# Substitutions in a minibinder against Rpo5

The target is DNA-directed RNA polymerase subunit Rpo5 from Thermococcus kodakarensis.

Target sequence: MAAKKEFNIFDHVLVPEHRILSEEEKEELLKKYRIRISQLPQIKASDPAVVALGAKPGDVIEIKRKSPTAGYYYYYRLVVED

Starting binder sequence: GESPYERIMRIMEDYVDGRISEEEAKRRLLEEAKKGIFHDYYEMIDLFFAVVKSGGRVDEKELFELIDEMEFKNIKKAFKSFLRRLLRKLRSQ

Predicted complex (target, then binder):
Amino acid sequence: MAAKKEFNIFDHVLVPEHRILSEEEKEELLKKYRIRISQLPQIKASDPAVVALGAKPGDVIEIKRKSPTAGYYYYYRLVVED
Amino acid sequence: GESPYERIMRIMEDYVDGRISEEEAKRRLLEEAKKGIFHDYYEMIDLFFAVVKSGGRVDEKELFELIDEMEFKNIKKAFKSFLRRLLRKLRSQ
């Protein structure tokens, strides 16, 4: 992890909010970006964040992340089997 | 067609070379990042401004390790090369 204060944007307190998208939200996401679900970045079902959230393979997780430049942004991962 | 990362890199170069303001660079970069589903463009933008604002006073090893953790394999080499050139320029000032 970076020890220098000037380059510490990834060491600031990040409290990423994870939630499982509803089926409707999942479909809206895929339509918005004009993608198929298989094109989403993936996360393993065994990942500690997935386990803690209670998510299962096939679920799409929304993650809110802070950014010094953007304020915040959302990104999405498809839960897949190990 | 030009890939999203190529557009992002050109905007960064325009800013470094003084062709556009910081405000315009931020606006254009965030517009590009919003177009896709991938968060790595936001991370690239954040790292770029961190390097610029520090005047290149960053630990290169830690910087490049953060880049190696990004999901976009095909942009890492180009972005590292760009950042090496930027660091040399900033440190020579």
């Amino acid at each position: 992890m970076a020890a220098k204060k000037e380059f510490n944007i990834f060491d600031h307190v990040l409290v990423p909010e994870h939630r499982i998208l509803s089926e409707e939200e999942k479909e809206e996401l895929l339509k918005k970006y004009r993608i198929r679900i298989s094109q989403l970045p993936q996360i393993k079902a065994s990942d500690p964040a997935v386990v803690a959230l209670g998510a299962k393979p096939g679920d799409v997780i929304e993650i809110k992340r802070k950014s010094p430049t953007a304020g915040y942004y959302y990104y999405y991962r498809l839960v897949v089997e190990d | 067609g030009e890939s999203p990362y190529e557009r992002i890199m050109r905007i960064m170069e325009d800013y470094v070379d003084g062709r556009i303001s910081e405000e315009e660079a931020k606006r254009r970069l965030l517009e590009e990042a919003k177009k896709g589903i991938f968060h790595d463009y936001y991370e690239m933008i954040d790292l770029f401004f961190a390097v610029v604002k520090s005047g290149g006073r960053v630990d290169e090893k830690e910087l490049f390790e953060l880049i190696d953790e990004m999901e976009f394999k095909n942009i890492k080499k180009a972005f590292k090369s760009f950042l090496r050139r930027l660091l040399r320029k900033l440190r020579s000032q």

All structures and outcomes described here are computed predictions, not experimental measurements.

1. D46Y replaces an aspartate on binder helix 3 that rests against target P68 and hydrogen bonds to target S67 and T69, including the T69 backbone. Predicted affinity decreases sharply, and the starting design remains the current lead. The variant cannot be placed reliably on the target. A small carboxylate suits the hydroxyl and backbone groups of this target loop, and a tyrosine probably can neither fit there nor reproduce those bonds.

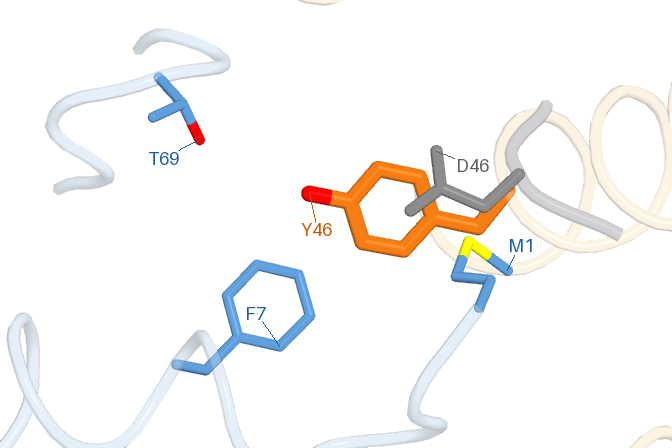
D46Y near target M1, F7 and T69, with the old binder overlaid on the new pose, the old side chain in gray, the new one in orange and target residues in blue. Each close-up shows one of several predicted models, with close polar atoms joined by dashes; the text goes by what most predictions agree on, which may be fewer bonds.

2. H39G removes a helix 3 side chain that lies against target Y73 and Y75, while L63M changes a helix 4 residue with no steady hold on the target. The pair is predicted to weaken binding and is dropped. The binder shifts, G39 hardly reaches the tyrosines, and M63 finds no lasting partner. Lost packing and a helix loosened by glycine are plausible causes, though the substitutions are not tested separately.

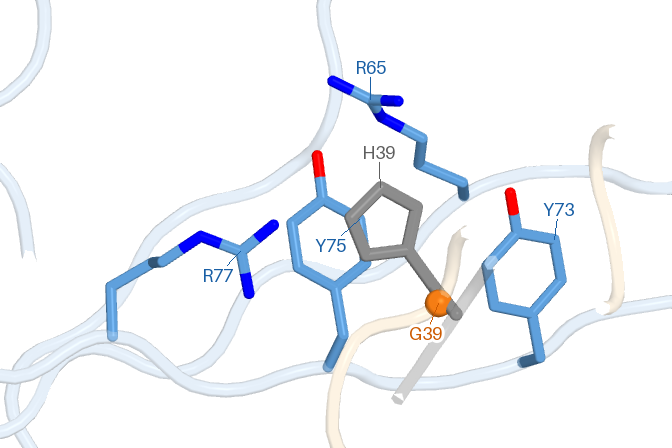
H39G with target R65, Y73, Y75 and R77.

3. I37M alters a binder loop residue that contacts target L29, Y33, L40 and Y76, and Y42F takes the hydroxyl off a helix 3 residue lying on target A70 and Y73. This design comes out behind in the prediction and is set aside. Of those target partners, M37 keeps only Y33 and F42 only Y73. Packing thins at both sites, so either substitution could be responsible.

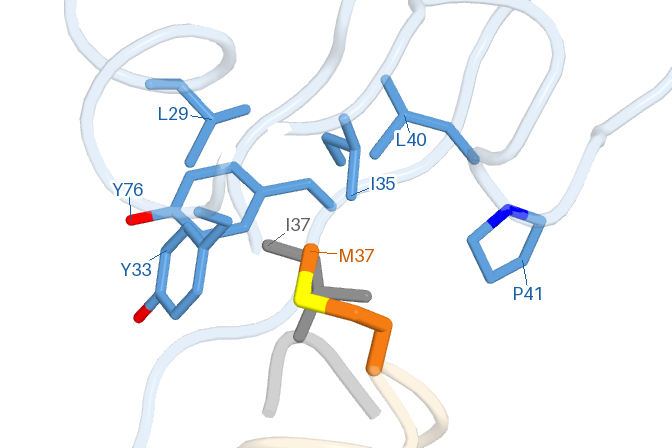
I37M among target L29, Y33, I35, L40, P41 and Y76.

4. Y42I exchanges the binder ring on target A70 and Y73 for a branched aliphatic side chain. Predicted affinity decreases, so Y42 stays. I42 reaches both partners, but the binder moves, its K26 leaves target T69, and its I37 leaves target L40 and Y76. The shorter side chain may preserve local contact at the expense of the fit elsewhere.

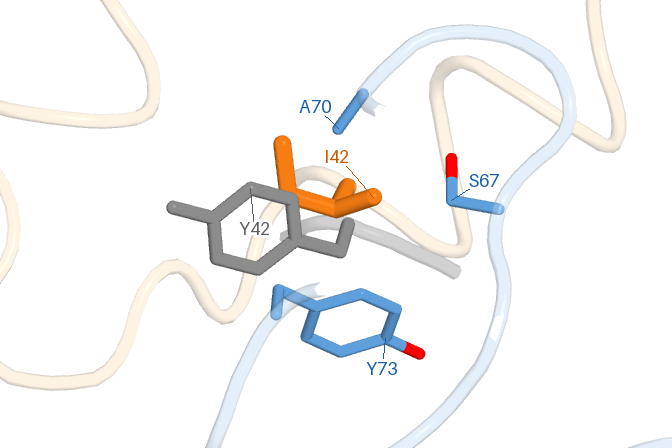
Y42I beside target S67, A70 and Y73.

5. H39K puts a long, positively charged side chain where the binder's histidine meets target Y73 and Y75. The substitution is predicted to strengthen binding, and the variant becomes the current lead. K39 keeps both tyrosine contacts, although it sits near the like charges of target R65 and R77. Its flexible hydrocarbon stem may lie well along the rings, but the contacts do not clearly explain the gain.

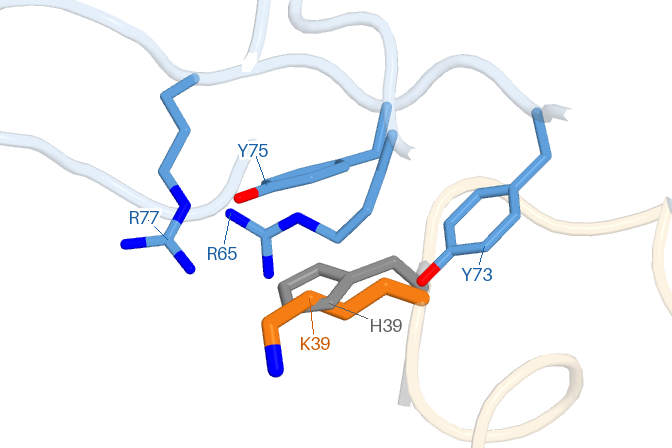
H39K with target R65, Y73, Y75 and R77.

6. K39H returns histidine to the binder position on target Y73 and Y75, near target R65 and R77, and S54A changes a helix 3 serine with no regular target contact. Together they are predicted to destabilize the complex, and neither is kept. H39 touches the same tyrosines, and A54 remains unengaged. Because trial 5 isolates the difference between histidine and lysine, the reversal is the likely cause.

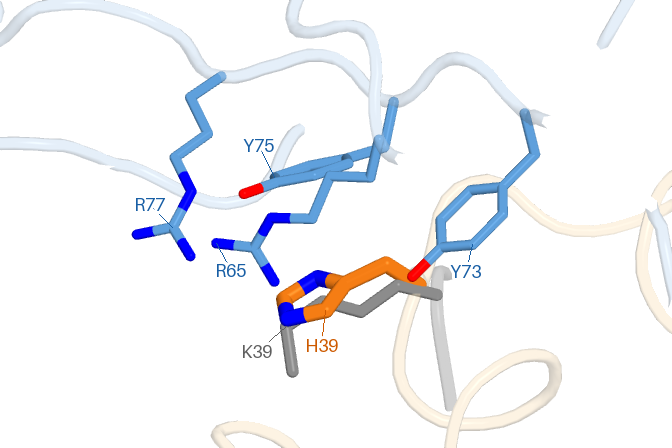
K39H with target R65, Y73, Y75 and R77.

7. Y42W enlarges the binder ring on target A70 and Y73, while D46L makes a hydrophobic residue of the aspartate that touches target P68 and hydrogen bonds to target S67 and T69. The variant falls far behind the current lead in the prediction and is discarded. No dependable binding arrangement emerges. Loss of the aspartate's hydrogen bonds would fit trial 1, but the bulky tryptophan may also contribute.

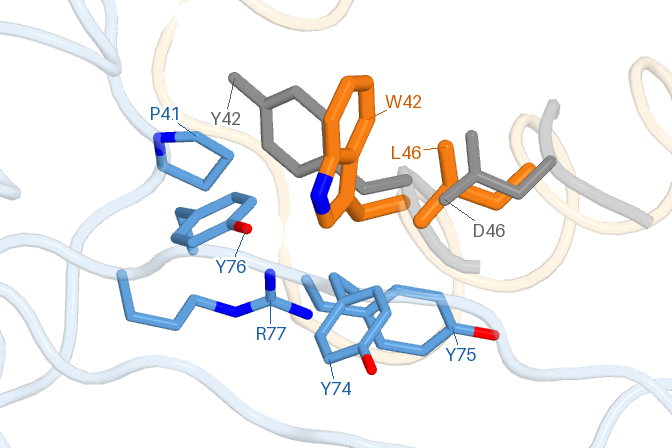
D46L and Y42W near target P41, Y74, Y75, Y76 and R77, with the old binder overlaid on the new pose.

8. I37N introduces a polar amide into the binder loop, where the current lead's isoleucine touches target Y33, I35 and L40. Predicted affinity is essentially unchanged, and I37 is retained. In a shifted pose, N37 lies against target Y33, Y75 and Y76 and hydrogen bonds to the Y76 backbone, while binder F38 leaves target P41. The new polar contact may offset the lost hydrophobic packing.

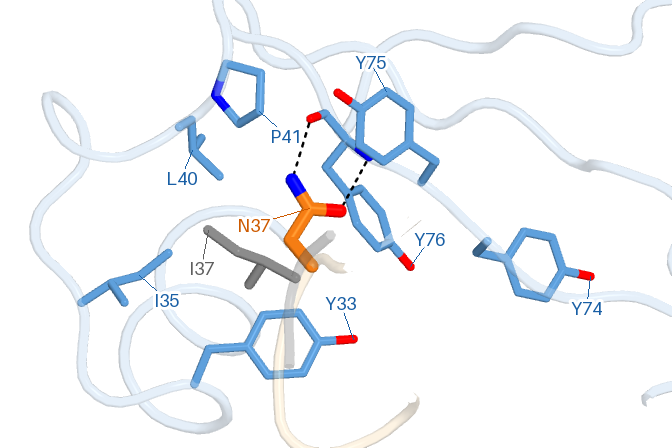
I37N among target Y33, I35, L40, Y75 and Y76.

9. E71Q neutralizes a binder loop glutamate that forms a salt bridge with target R77. The change is predicted to weaken binding and is not carried forward. Q71 settles against target P41, and the salt bridge is gone. Since glutamine is nearly the same size as glutamate, the missing negative charge is the most likely reason.

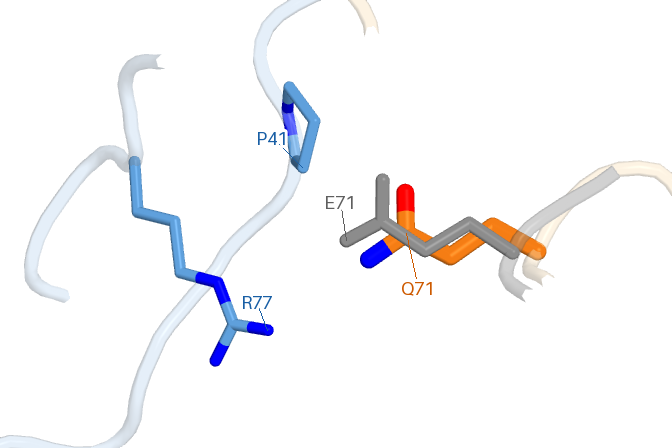
E71Q near target P41 and R77, with the old binder overlaid on the new pose.

10. E71D shortens the binder's salt-bridge partner for target R77 by one methylene group. Predicted affinity increases, and D71 joins K39 in the current lead. The aspartate keeps the bridge and also touches target P41. Binder F72 now reaches P41 too, and binder I37 trades target L40 for L29 and Y76. The shorter acid probably draws its loop closer to the target while preserving the charge pair.

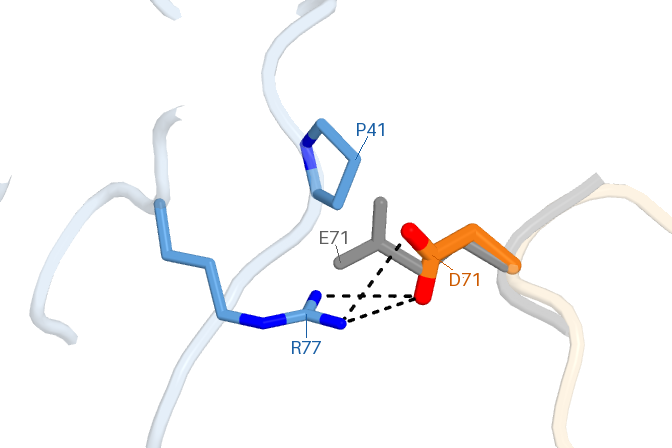
E71D near target P41 and R77, with the old binder overlaid on the new pose.

11. L30I changes the branching of a binder helix 2 residue on target T69 and A70, and I45L does the same for a helix 3 residue on T69. The pair is predicted to destabilize the complex greatly and is rejected. Both residues keep their partners, yet the binder shifts, its K26 loses target T69, and its I37 loses target L29 and Y76. Side-chain shape here may set how the helices seat on the target loop, but neither substitution can be singled out.

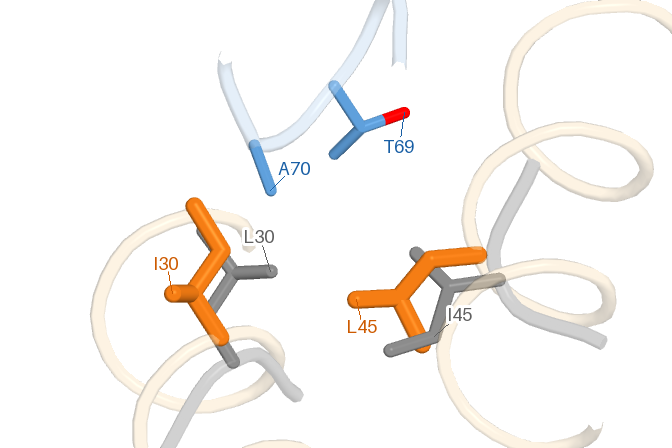
L30I and I45L beside target T69 and A70.

12. A50L enlarges a binder helix 3 alanine that only grazes target I9. The variant comes out about level in the prediction, so the current lead stands. L50 reaches target F7 and binder D59 gains a salt bridge with target K4, while binder F72 loses target P41. There appears to be room for a larger residue, with gains and losses roughly cancelling.

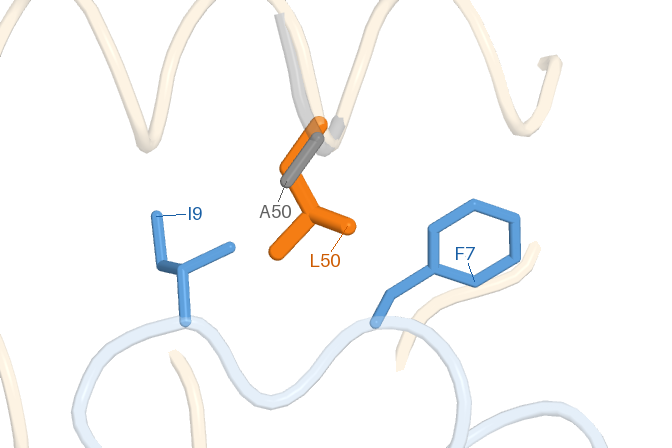
A50L beside target F7 and I9.

13. L47W places a large aromatic ring on binder helix 3, where leucine rests on target I9. Predicted affinity decreases, and L47 is kept. W47 contacts target F10 instead. Farther away, binder I37 exchanges target L29 and Y76 for L40, and binder F72 leaves target P41. Accommodating the ring may disturb the packing gained in trial 10.

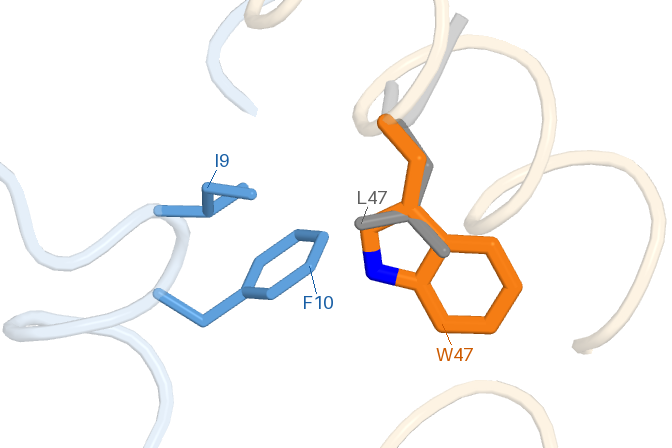
L47W beside target I9 and F10.

14. D71K reverses the charge of the binder loop residue that touches target P41 and pairs with target R77. The substitution is predicted to weaken binding severely, and D71 stays. K71 makes no salt bridge and only brushes target P41 and Q42. Repulsion from target R77 would fit the whole series, in which acids do best, the neutral amide costs something and the positive charge costs much more.

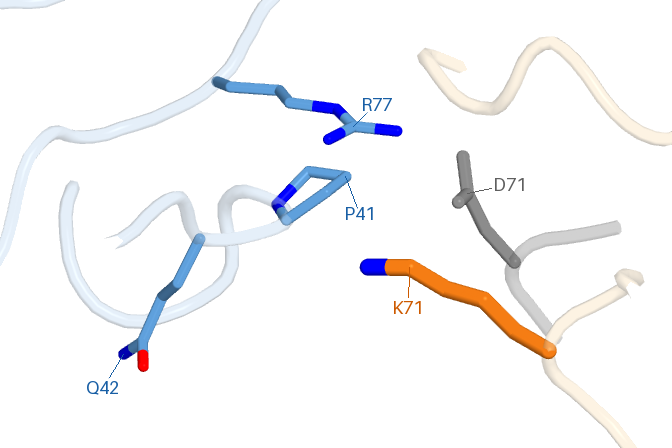
D71K with target P41, Q42 and R77.

15. K39F substitutes an uncharged ring for the binder lysine that lies on target Y73 and Y75, close to the positive target residues R65 and R77. Predicted affinity decreases steeply, so the lysine remains. F39 touches target P41 and Y75 but not Y73, the pose changes, and binder F38 loses P41. The rigid ring may compete with its neighbor for that surface, outweighing any relief from charge repulsion.

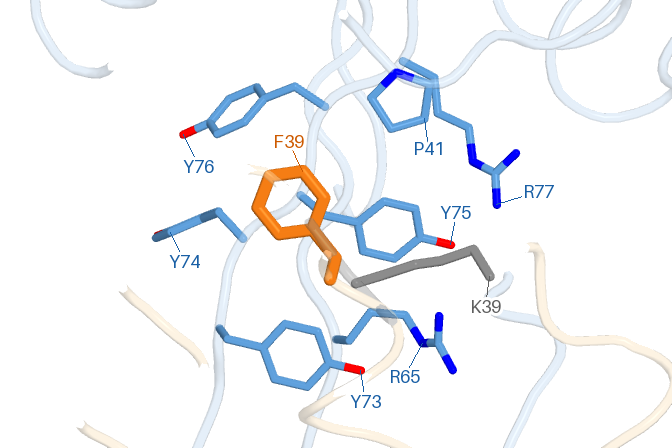
K39F among target P41, R65, Y73, Y75 and R77.

16. Y42M puts a flexible, sulfur-containing chain in place of the binder tyrosine on target A70 and Y73. The design comes out far behind in the prediction and is not adopted. M42 keeps both partners, but the binder shifts, separating its L30 from target T69 and its D71 from target P41. As with isoleucine, touching the same residues seems not to replace the support that tyrosine gives.

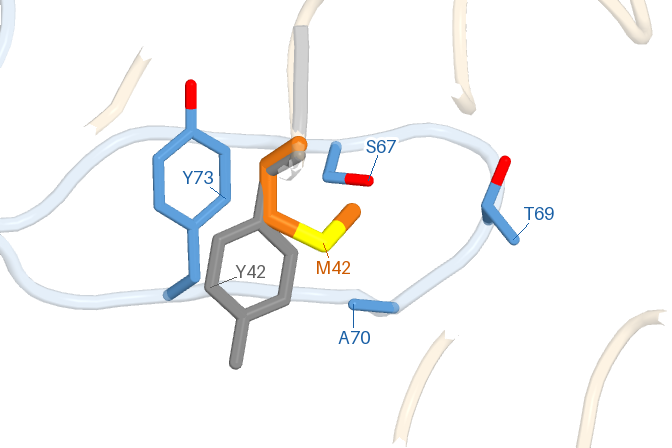
Y42M beside target S67, T69, A70 and Y73.

17. Y42L tries leucine, a hydrophobic residue well suited to helices, at the same binder position on target A70 and Y73. It is predicted to destabilize the complex markedly, and the current lead is unchanged. The variant has no well-defined placement from which to read contacts. Together with isoleucine and methionine, it suggests that the site needs the tyrosine's shape as well as its hydrophobic surface.

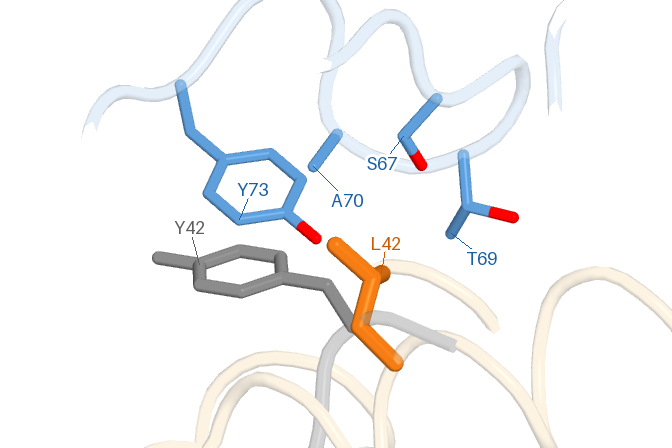
Y42L beside target S67, T69, A70 and Y73.

18. G36H adds a side chain to a binder loop glycine that scarcely meets target Y33, and K77R changes a binder helix 5 lysine with no persistent target contact. The pair comes out ahead in the prediction and is carried forward. Binder H36 still only skims Y33, binder R77 finds no steady partner, and binder I37 gains target L40. These small changes do not explain the improvement, and neither substitution can be credited alone.

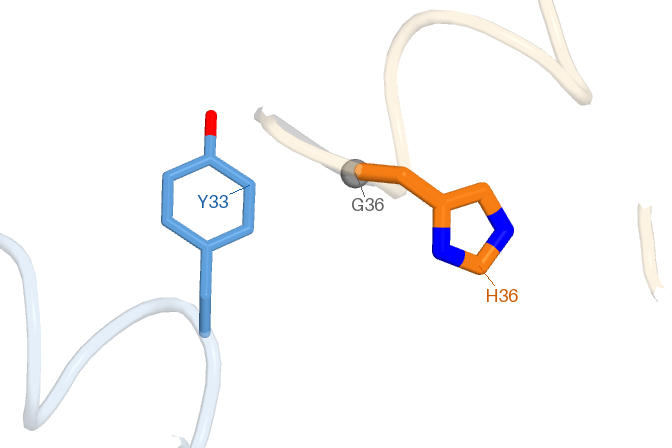
G36H beside target Y33.

The best design overall carries G36H, H39K, E71D and K77R. Its predicted affinity is far higher than that of the starting design, and its interface is modelled with confidence.

Final binder sequence: GESPYERIMRIMEDYVDGRISEEEAKRRLLEEAKKHIFKDYYEMIDLFFAVVKSGGRVDEKELFELIDEMDFKNIKRAFKSFLRRLLRKLRSQ

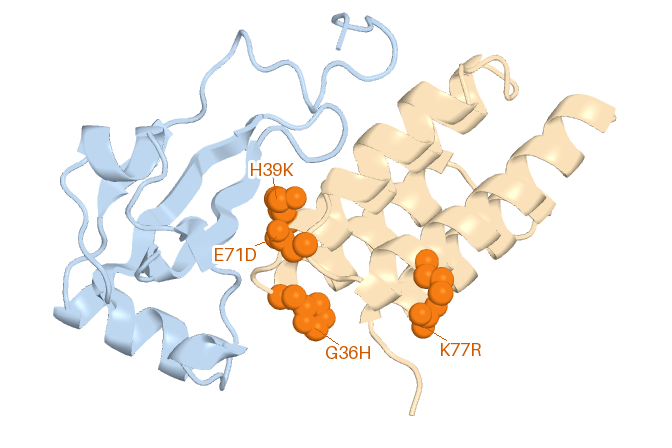
The whole final complex, with the target in pale blue, the binder in pale orange and the side chains that differ from the start as orange spheres.

The predictions favor a binder that fits closely around the target loop from S67 to A70. Binder D46 supplies a small carboxylate for hydrogen bonds to target S67 and T69, and binder Y42 lays a ring against target A70 and Y73. Binder K26, L30, I45 and F49 surround T69, and even changing the branching at positions 30 and 45 together is costly. Bulky or nonpolar replacements for D46 and aliphatic replacements for Y42 are disfavored.

At binder position 71, the predictions favor an acid facing target R77, with aspartate ahead of glutamate, and they strongly penalize lysine. At binder position 39, by target Y75, lysine does best despite the nearby arginines, and phenylalanine is one to avoid. Charge alone is therefore an incomplete guide to this surface.

Hydrophobic contacts complete the interface. Binder I37 lies against target Y33, I35, L40 and Y76, binder F38 and F72 meet target P41, and binder L47, L63 and L66 cover the patch formed by target F7, I9 and F10. The predictions prefer leucine to tryptophan at binder position 47, tolerate asparagine at 37 and leucine at 50 without gain, and favor binder H36 and R77 as a pair for reasons that remain unclear.